A cysteine lies among valines and serines on the strands that form this binding site, with acidic residues around the rim. The target is a lipocalin/cytosolic fatty-acid binding domain-containing protein from catfish (Siluroidei), and the binder is a nanobody.

Target sequence: MEKFIGVWKLVNAENFDEYMKAFGISDEWRNIGHVLKPKMIISQDDDTVVFDVESLVANQKISFKLGEEFQSKTMDGKDCKVTVSLDGDSLIEVSKWDDSESCNVYMIKDGQLIKSMSYEDIVAVRTFEKV

Starting nanobody: QVQLVESGGGLVQPGGRLRLSCAASGFTHPIHKMQWYRQSPGTERELVAAIRIYLSRTDYGDSVKGRFTISRDNAKTTVYLEMNSLKPEDTATYYCSAVYSGKNYWGRGTQVTVSS

A model of the two together, with the target as the first chain:
């Protein structure tokens, strides 16, 4: 967990437009998403992990314990159940709703935080640098 | 360079077993889905098996269900295809595929021949 803690600023995105389209995000909101550079603040207090994300559609702050399922919302606002686990050097975030699922894999590479996001065979990669 | 390398093909008698491996290298981001396809001369490639690497979810073509099993290693860089109860109609070139950065990547293939 320690290597993920910090303030991270978005510096690159690959295939993120197609990922947002798969969630039904409108053209207007996708265009806004491409020009802003959100921050991801990752912290931990005891066994509680906090992801504080300043995003284009909403500022989101989620608190969770590794391996324990919690309630959250998808990008398009659907209710989902999320589990975040540590698997070796990676964080694995699995979200489930109805008959659907998505997976985000977080890793540190060359001092950058890589968030690889998968939904319906669409894969997007967002890269963050530590502030 | 991104590379998928298949191995484990060969000649086997009907009813036999083989284990194929596909090693992935040069990928700088996680691979979420890997697949096995096969192709016989004069036919189109057909899906044999797929695995969603981080979800441990598998799918199989109808002709191989119950006989073939796809799996991956703990490092998530190698996938396997365990082929049991092999039949002459399983004879084909078997290709590994990965979905990566919005594109499909392919290995060179490994030949499996099932003959008495």
């Amino acid at each position: 967990m320690e290597k993920f803690i910090g303030v991270w600023k978005l510096v690159n995105a690959e295939n993120f437009d197609e990922y947002m389209k798969a969630f039904g995000i409108s053209d207007e909101w996708r265009n806004i998403g491409h020009v802003l550079k959100p921050k991801m603040i990752i912290s931990q207090d005891d066994d509680t992990v906090v992801f504080d994300v300043e995003s284009l559609v909403a500022n989101q702050k989620i608190s969770f314990k590794l391996g324990e399922e919690f309630q959250s919302k998808t990008m398009d606002g659907k209710d989902c159940k999320v589990t975040v686990s540590l698997d070796g050097d990676s964080l694995i975030e699995v979200s489930k709703w109805d008959d659907s699922e998505s997976c985000n894999v977080y890793m540190i590479k060359d001092g950058q935080l890589i968030k690889s996001m998968s939904y319906e065979d669409i894969v997007a990669v967002r890269t963050f640098e530590k502030v | 360079q991104v590379q998928l390398v298949e191995s484990g093909g060969g000649l086997v008698q009907p009813g036999g077993r083989l284990r194929l491996s596909c090693a992935a290298s040069g990928f700088t981001h996680p691979i979420h889905k890997m697949q096995w396809y096969r192709q016989s001369p004069g036919t189109e490639r057909e899906l044999v098996a797929a695995i969603r690497i981080y979800l441990s979810r598998t799918d199989y073509g109808d002709s191989v269900k119950g006989r073939f099993t796809i799996s991956r290693d703990n490092a998530k860089t190698t996938v396997y295809l365990e082929m049991n109860s092999l039949k002459p109609e399983d004879t084909a070139t078997y290709y590994c595929s990965a979905v990566y950065s919005g594109k499909n990547y392919w290995g060179r293939g490994t030949q499996v021949t099932v003959s008495s």

Every structure and binding effect described here is computed, not measured. Numbering runs sequentially along each chain, without an antibody scheme. Each round is compared with the reference, the best design so far, initially the starting nanobody.

Q: What does Leu55Gly in CDR2 do?

A: Predicted affinity decreases. Leucine rests against target Val94, Glu101 and Cys103, whereas glycine, lacking a side chain, only grazes the first two. Binder Arg57 also loses its salt bridge to target Glu101.

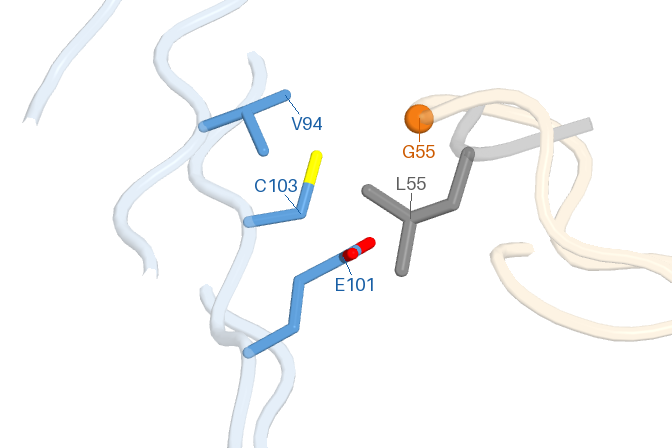
Leu55Gly beside target Val94, Glu101 and Cys103, with the old side chain gray, the new orange and target residues blue. Throughout, dashed lines are the polar contacts of just the one model drawn; only those that persist from model to model count as bonds in the text.

Q: How do His32Pro in CDR1 and Arg52Lys in CDR2 fare together?

A: The design ranks far lower. In the reference, histidine covers target Cys103, Val105, Ser116, Ser118 and Val123, while arginine pairs with target Asp121. The variant cannot be placed reliably; proline may distort CDR1, though its effect is not isolated.

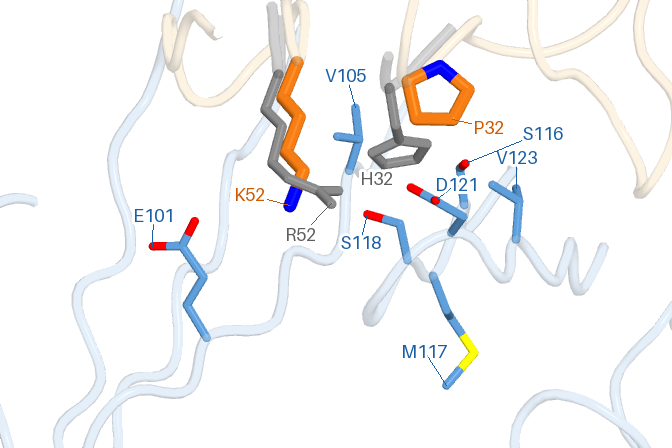
His32Pro and Arg52Lys with target Val105, Ser116 and Asp121.

Q: What follows from His29Trp in CDR1?

A: The nanobody is less likely to bind, by the model. Tryptophan keeps histidine's contact with target Val125 and adds Ile114, so the contacts do not explain the decline.

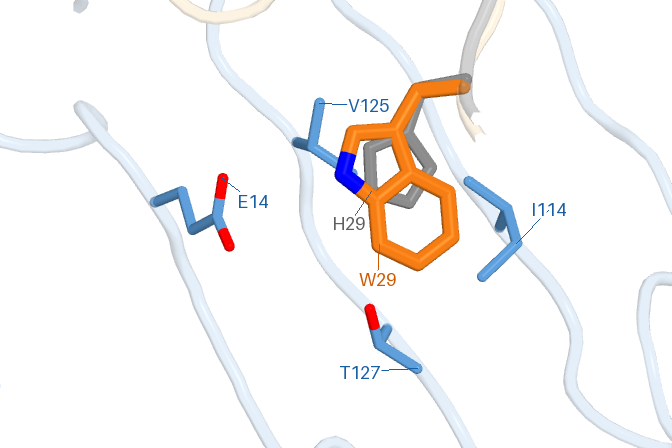
His29Trp near target Ile114 and Val125.

Q: What about His29Leu with His32Phe?

A: Predicted affinity increases, and this becomes the reference. Phenylalanine covers the same target residues as histidine, without the hydrogen bond to Ser116; a nonpolar ring plausibly suits this valine-rich patch. Leucine trades target Val125 for a light touch on Ile114 and Ser116, and binder Thr28 gains a hydrogen bond to target Lys109. Neither substitution can be credited alone.

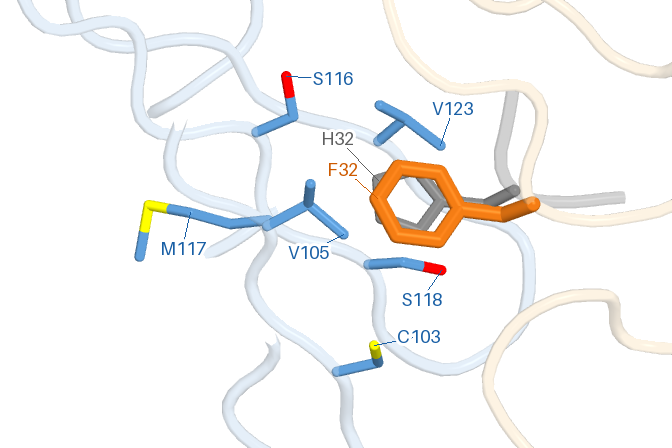
His32Phe with target Cys103, Val105, Ser116, Ser118 and Val123.

Q: What does Arg52Lys do by itself?

A: The ranking is about the same, and the reference stays. A salt bridge to target Asp121 gives way to one with Glu101, perhaps an even exchange.

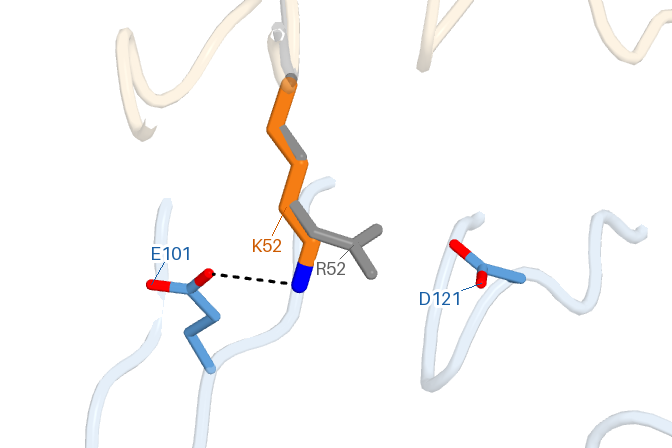
Arg52Lys with target Glu101 and Asp121.

Q: How does Leu55Asp affect the complex?

A: It is predicted to destabilize it greatly. Leucine's fit against target Val94, Glu101 and Cys103 is replaced by no dependable arrangement. Aspartate probably both removes nonpolar contact and repels that glutamate.

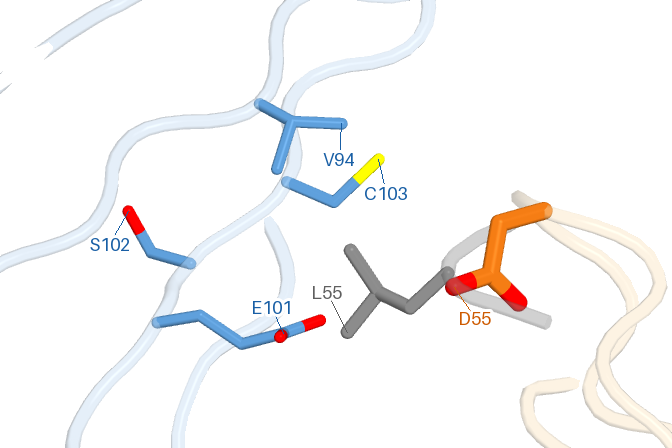
Leu55Asp near target Val94, Glu101 and Cys103.

Q: Where does Tyr100Ala in CDR3 rank?

A: It ranks higher and is carried forward. Tyrosine has no persistent target contact, and alanine only brushes target Val123. Elsewhere, binder Arg52 gains a salt bridge to target Glu101 and binder Val99 meets target Asp121, suggesting that removing the ring lets the loops settle.

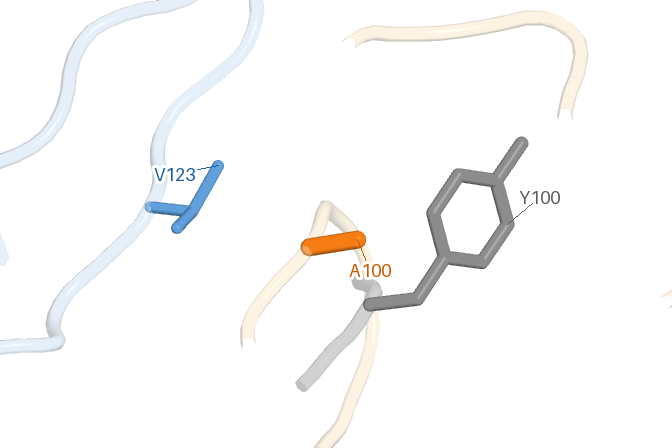
Tyr100Ala near target Val123.

Q: What happens with Leu29Asp and, in CDR2, Tyr54Asn?

A: Binding becomes much less likely, by the model. In this reference, leucine lies against target Val125 and tyrosine against Ile92, Cys103 and Val105. The variant has no convincing placement, possibly because short polar groups suit these nonpolar surfaces poorly.

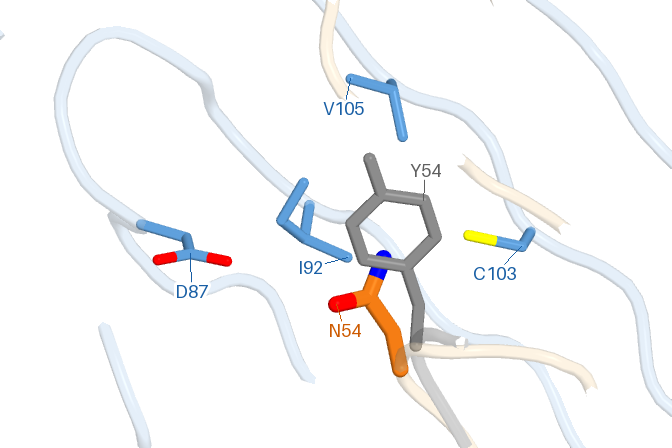
Tyr54Asn with target Ile92, Cys103 and Val105.

Q: And Arg52Ser with Tyr54Thr?

A: Predicted affinity decreases sharply. Serine loses arginine's salt bridge to target Glu101. Threonine keeps target Cys103 but leaves Ile92 and Val105 for Val94 and Glu101, while binder Leu29 and Leu55 lose their packing. New hydrogen bonds to target Glu101 and the Asp99 backbone apparently cannot compensate.

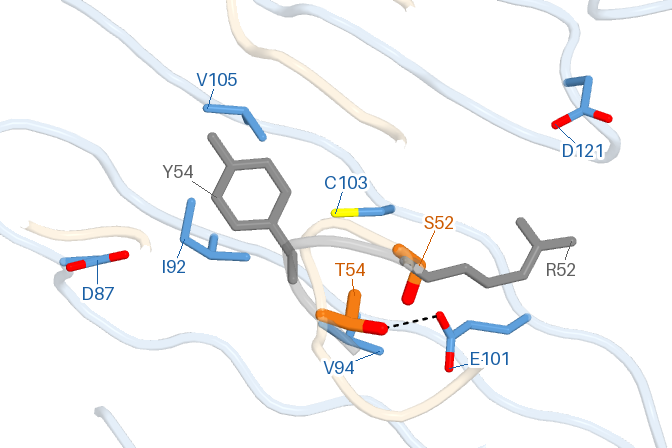
Arg52Ser and Tyr54Thr with target Ile92, Val94, Glu101 and Val105.

Q: How do Thr28Pro and Leu29Tyr in CDR1 compare with the reference?

A: The pair ranks lower. Threonine only skims target Met107 and Lys109, whereas proline's backbone accepts a hydrogen bond from that lysine. Tyrosine adds target Ile114 to leucine's Val125 contact. These gains leave the result unexplained.

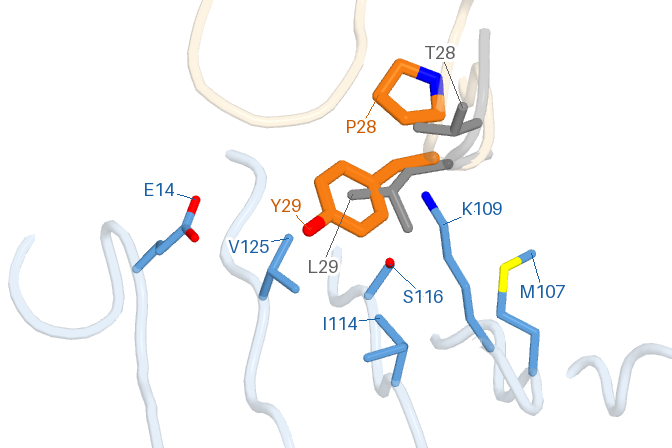
Thr28Pro and Leu29Tyr with target Lys109, Ile114 and Val125.

Q: What is the effect of Leu55Asn?

A: It is predicted to destabilize the complex. Asparagine hydrogen-bonds to target Glu101 but gives up leucine's packing against that residue and Val94, which seems to be worth more.

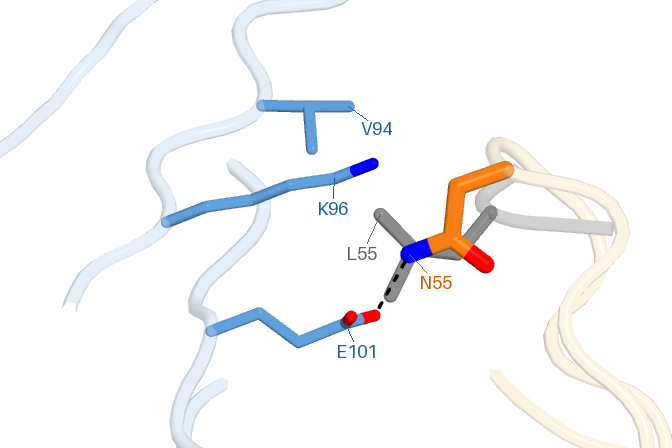
Leu55Asn near target Val94 and Glu101.

Q: What comes of Leu55Thr with Lys103Thr in CDR3?

A: The design is more likely to bind, by the model, and becomes the reference. With both a methyl and a hydroxyl, binder Thr55 preserves packing against target Val94 and Glu101 while hydrogen-bonding to the latter. Binder Arg57 swaps its salt bridge with target Glu101 for a hydrogen bond to the Asp99 backbone. Binder position 103 has no lasting target contact before or after, but may still contribute.

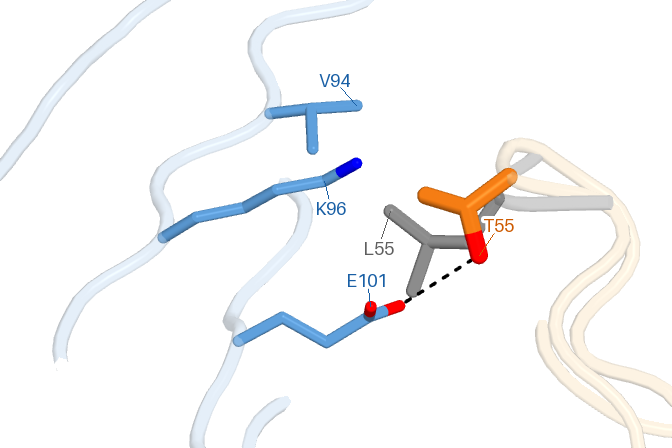
Leu55Thr near target Val94 and Glu101.

Q: How does Phe32Met fare alongside Arg57Leu in CDR2?

A: The combination ranks far lower. Methionine loses phenylalanine's contact with target Cys103, which binder Tyr54 also leaves, although binder Thr55 gains it. Leucine leans on target Glu101 in place of arginine's hydrogen bond to Asp99. Either the missing ring or the missing arginine could be responsible.

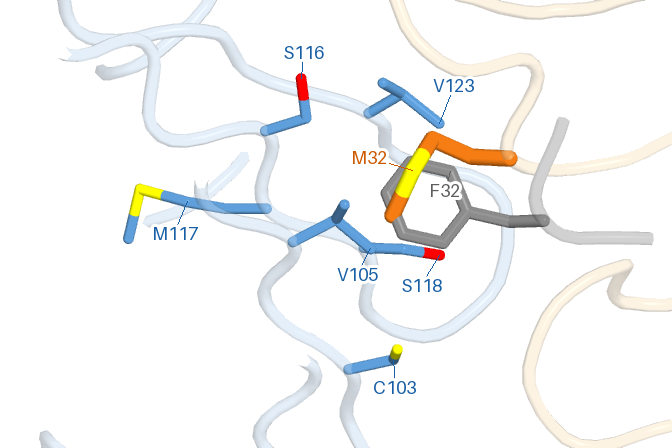
Phe32Met with target Cys103, Val105 and Val123.

Q: What does Arg52Lys do in the current reference?

A: Predicted affinity is essentially unchanged, and arginine stays. Both side chains lie against target Glu101 and form a salt bridge with it, so either positive group appears to serve.

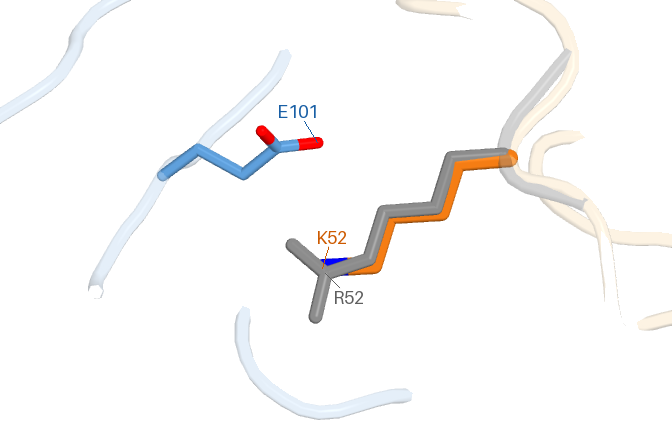
Arg52Lys beside target Glu101.

Q: What results from Pro30Asn in CDR1 with Ser101Tyr in CDR3?

A: They are predicted to destabilize the complex strongly. Proline contacts target Val105, Met107 and Ser116; asparagine retains only Val105. Tyrosine presses against target Val123 and Val125, which serine scarcely reaches, and hydrogen-bonds to Glu14. Losing proline's packing and rigidity may outweigh this, or the tyrosine may itself be costly.

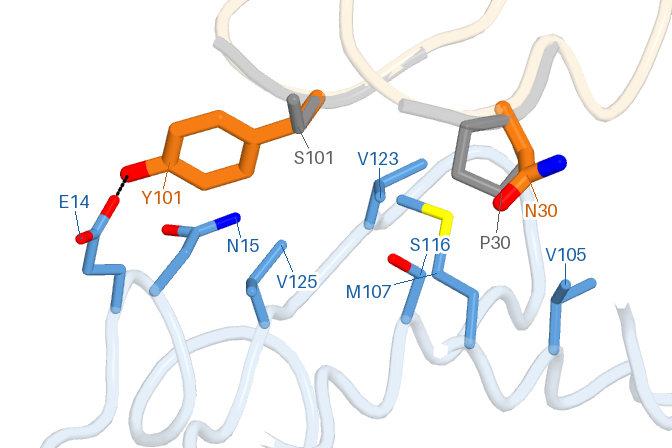
Pro30Asn and Ser101Tyr with target Glu14, Val105, Met107 and Val123.

Q: What about Phe32Gln with Tyr54Val?

A: Predicted affinity decreases steeply. The two rings span the target from Ile92 across Cys103 and Val105 to Val123, and without them the model finds no trustworthy binding geometry. Lost aromatic coverage is a likely cause, though each ring's share is unknown.

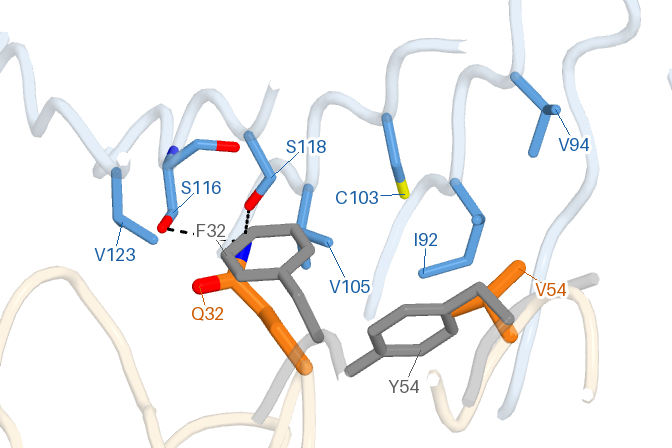
Phe32Gln and Tyr54Val with target Ile92, Cys103, Val105 and Val123.

Q: Where do Leu29Trp and Ala100Ser leave the design?

A: It ranks lower. Tryptophan adds target Ile114 to leucine's Val125 contact, and serine, like alanine, just grazes target Val123. The contacts offer no clear cause, though the result echoes His29Trp.

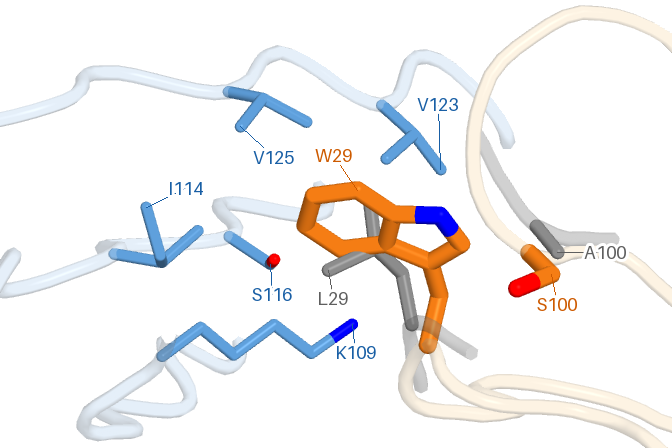
Leu29Trp and Ala100Ser with target Ile114, Val123 and Val125.

The best design overall carries His29Leu, His32Phe, Leu55Thr, Tyr100Ala and Lys103Thr. It ranks far higher than the start, and its interface is predicted with confidence.

Final nanobody: QVQLVESGGGLVQPGGRLRLSCAASGFTLPIFKMQWYRQSPGTERELVAAIRIYTSRTDYGDSVKGRFTISRDNAKTTVYLEMNSLKPEDTATYYCSAVASGTNYWGRGTQVTVSS

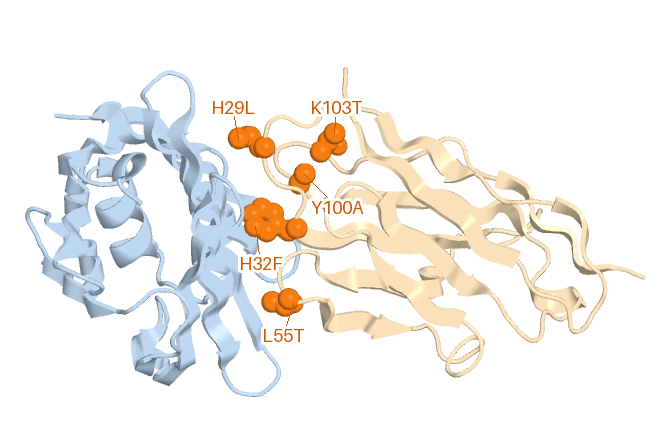
The final complex, with the target pale blue, the binder pale orange and side chains that differ from the start as orange spheres.

Against this target, the predictions favor nonpolar rings over the strands: binder Pro30, Phe32 and Tyr54 together cover target Cys103, Val105 and their neighbors, although the evidence for each comes from paired substitutions. Binder position 55 does best with a side chain that packs against target Val94, such as leucine or threonine. At the rim, the favored design meets target Glu101 with arginine or lysine at binder position 52. Binder Lys33 and Lys76, neither of them varied, pair with target Asp121 and Asp87, and binder Arg57 reaches the target's Asp99 backbone.

The predictions also favor alanine over tyrosine at binder position 100. They argue against large aromatics at 29, against glycine, asparagine and especially aspartate at 55, and against giving up nonpolar packing for extra hydrogen bonds.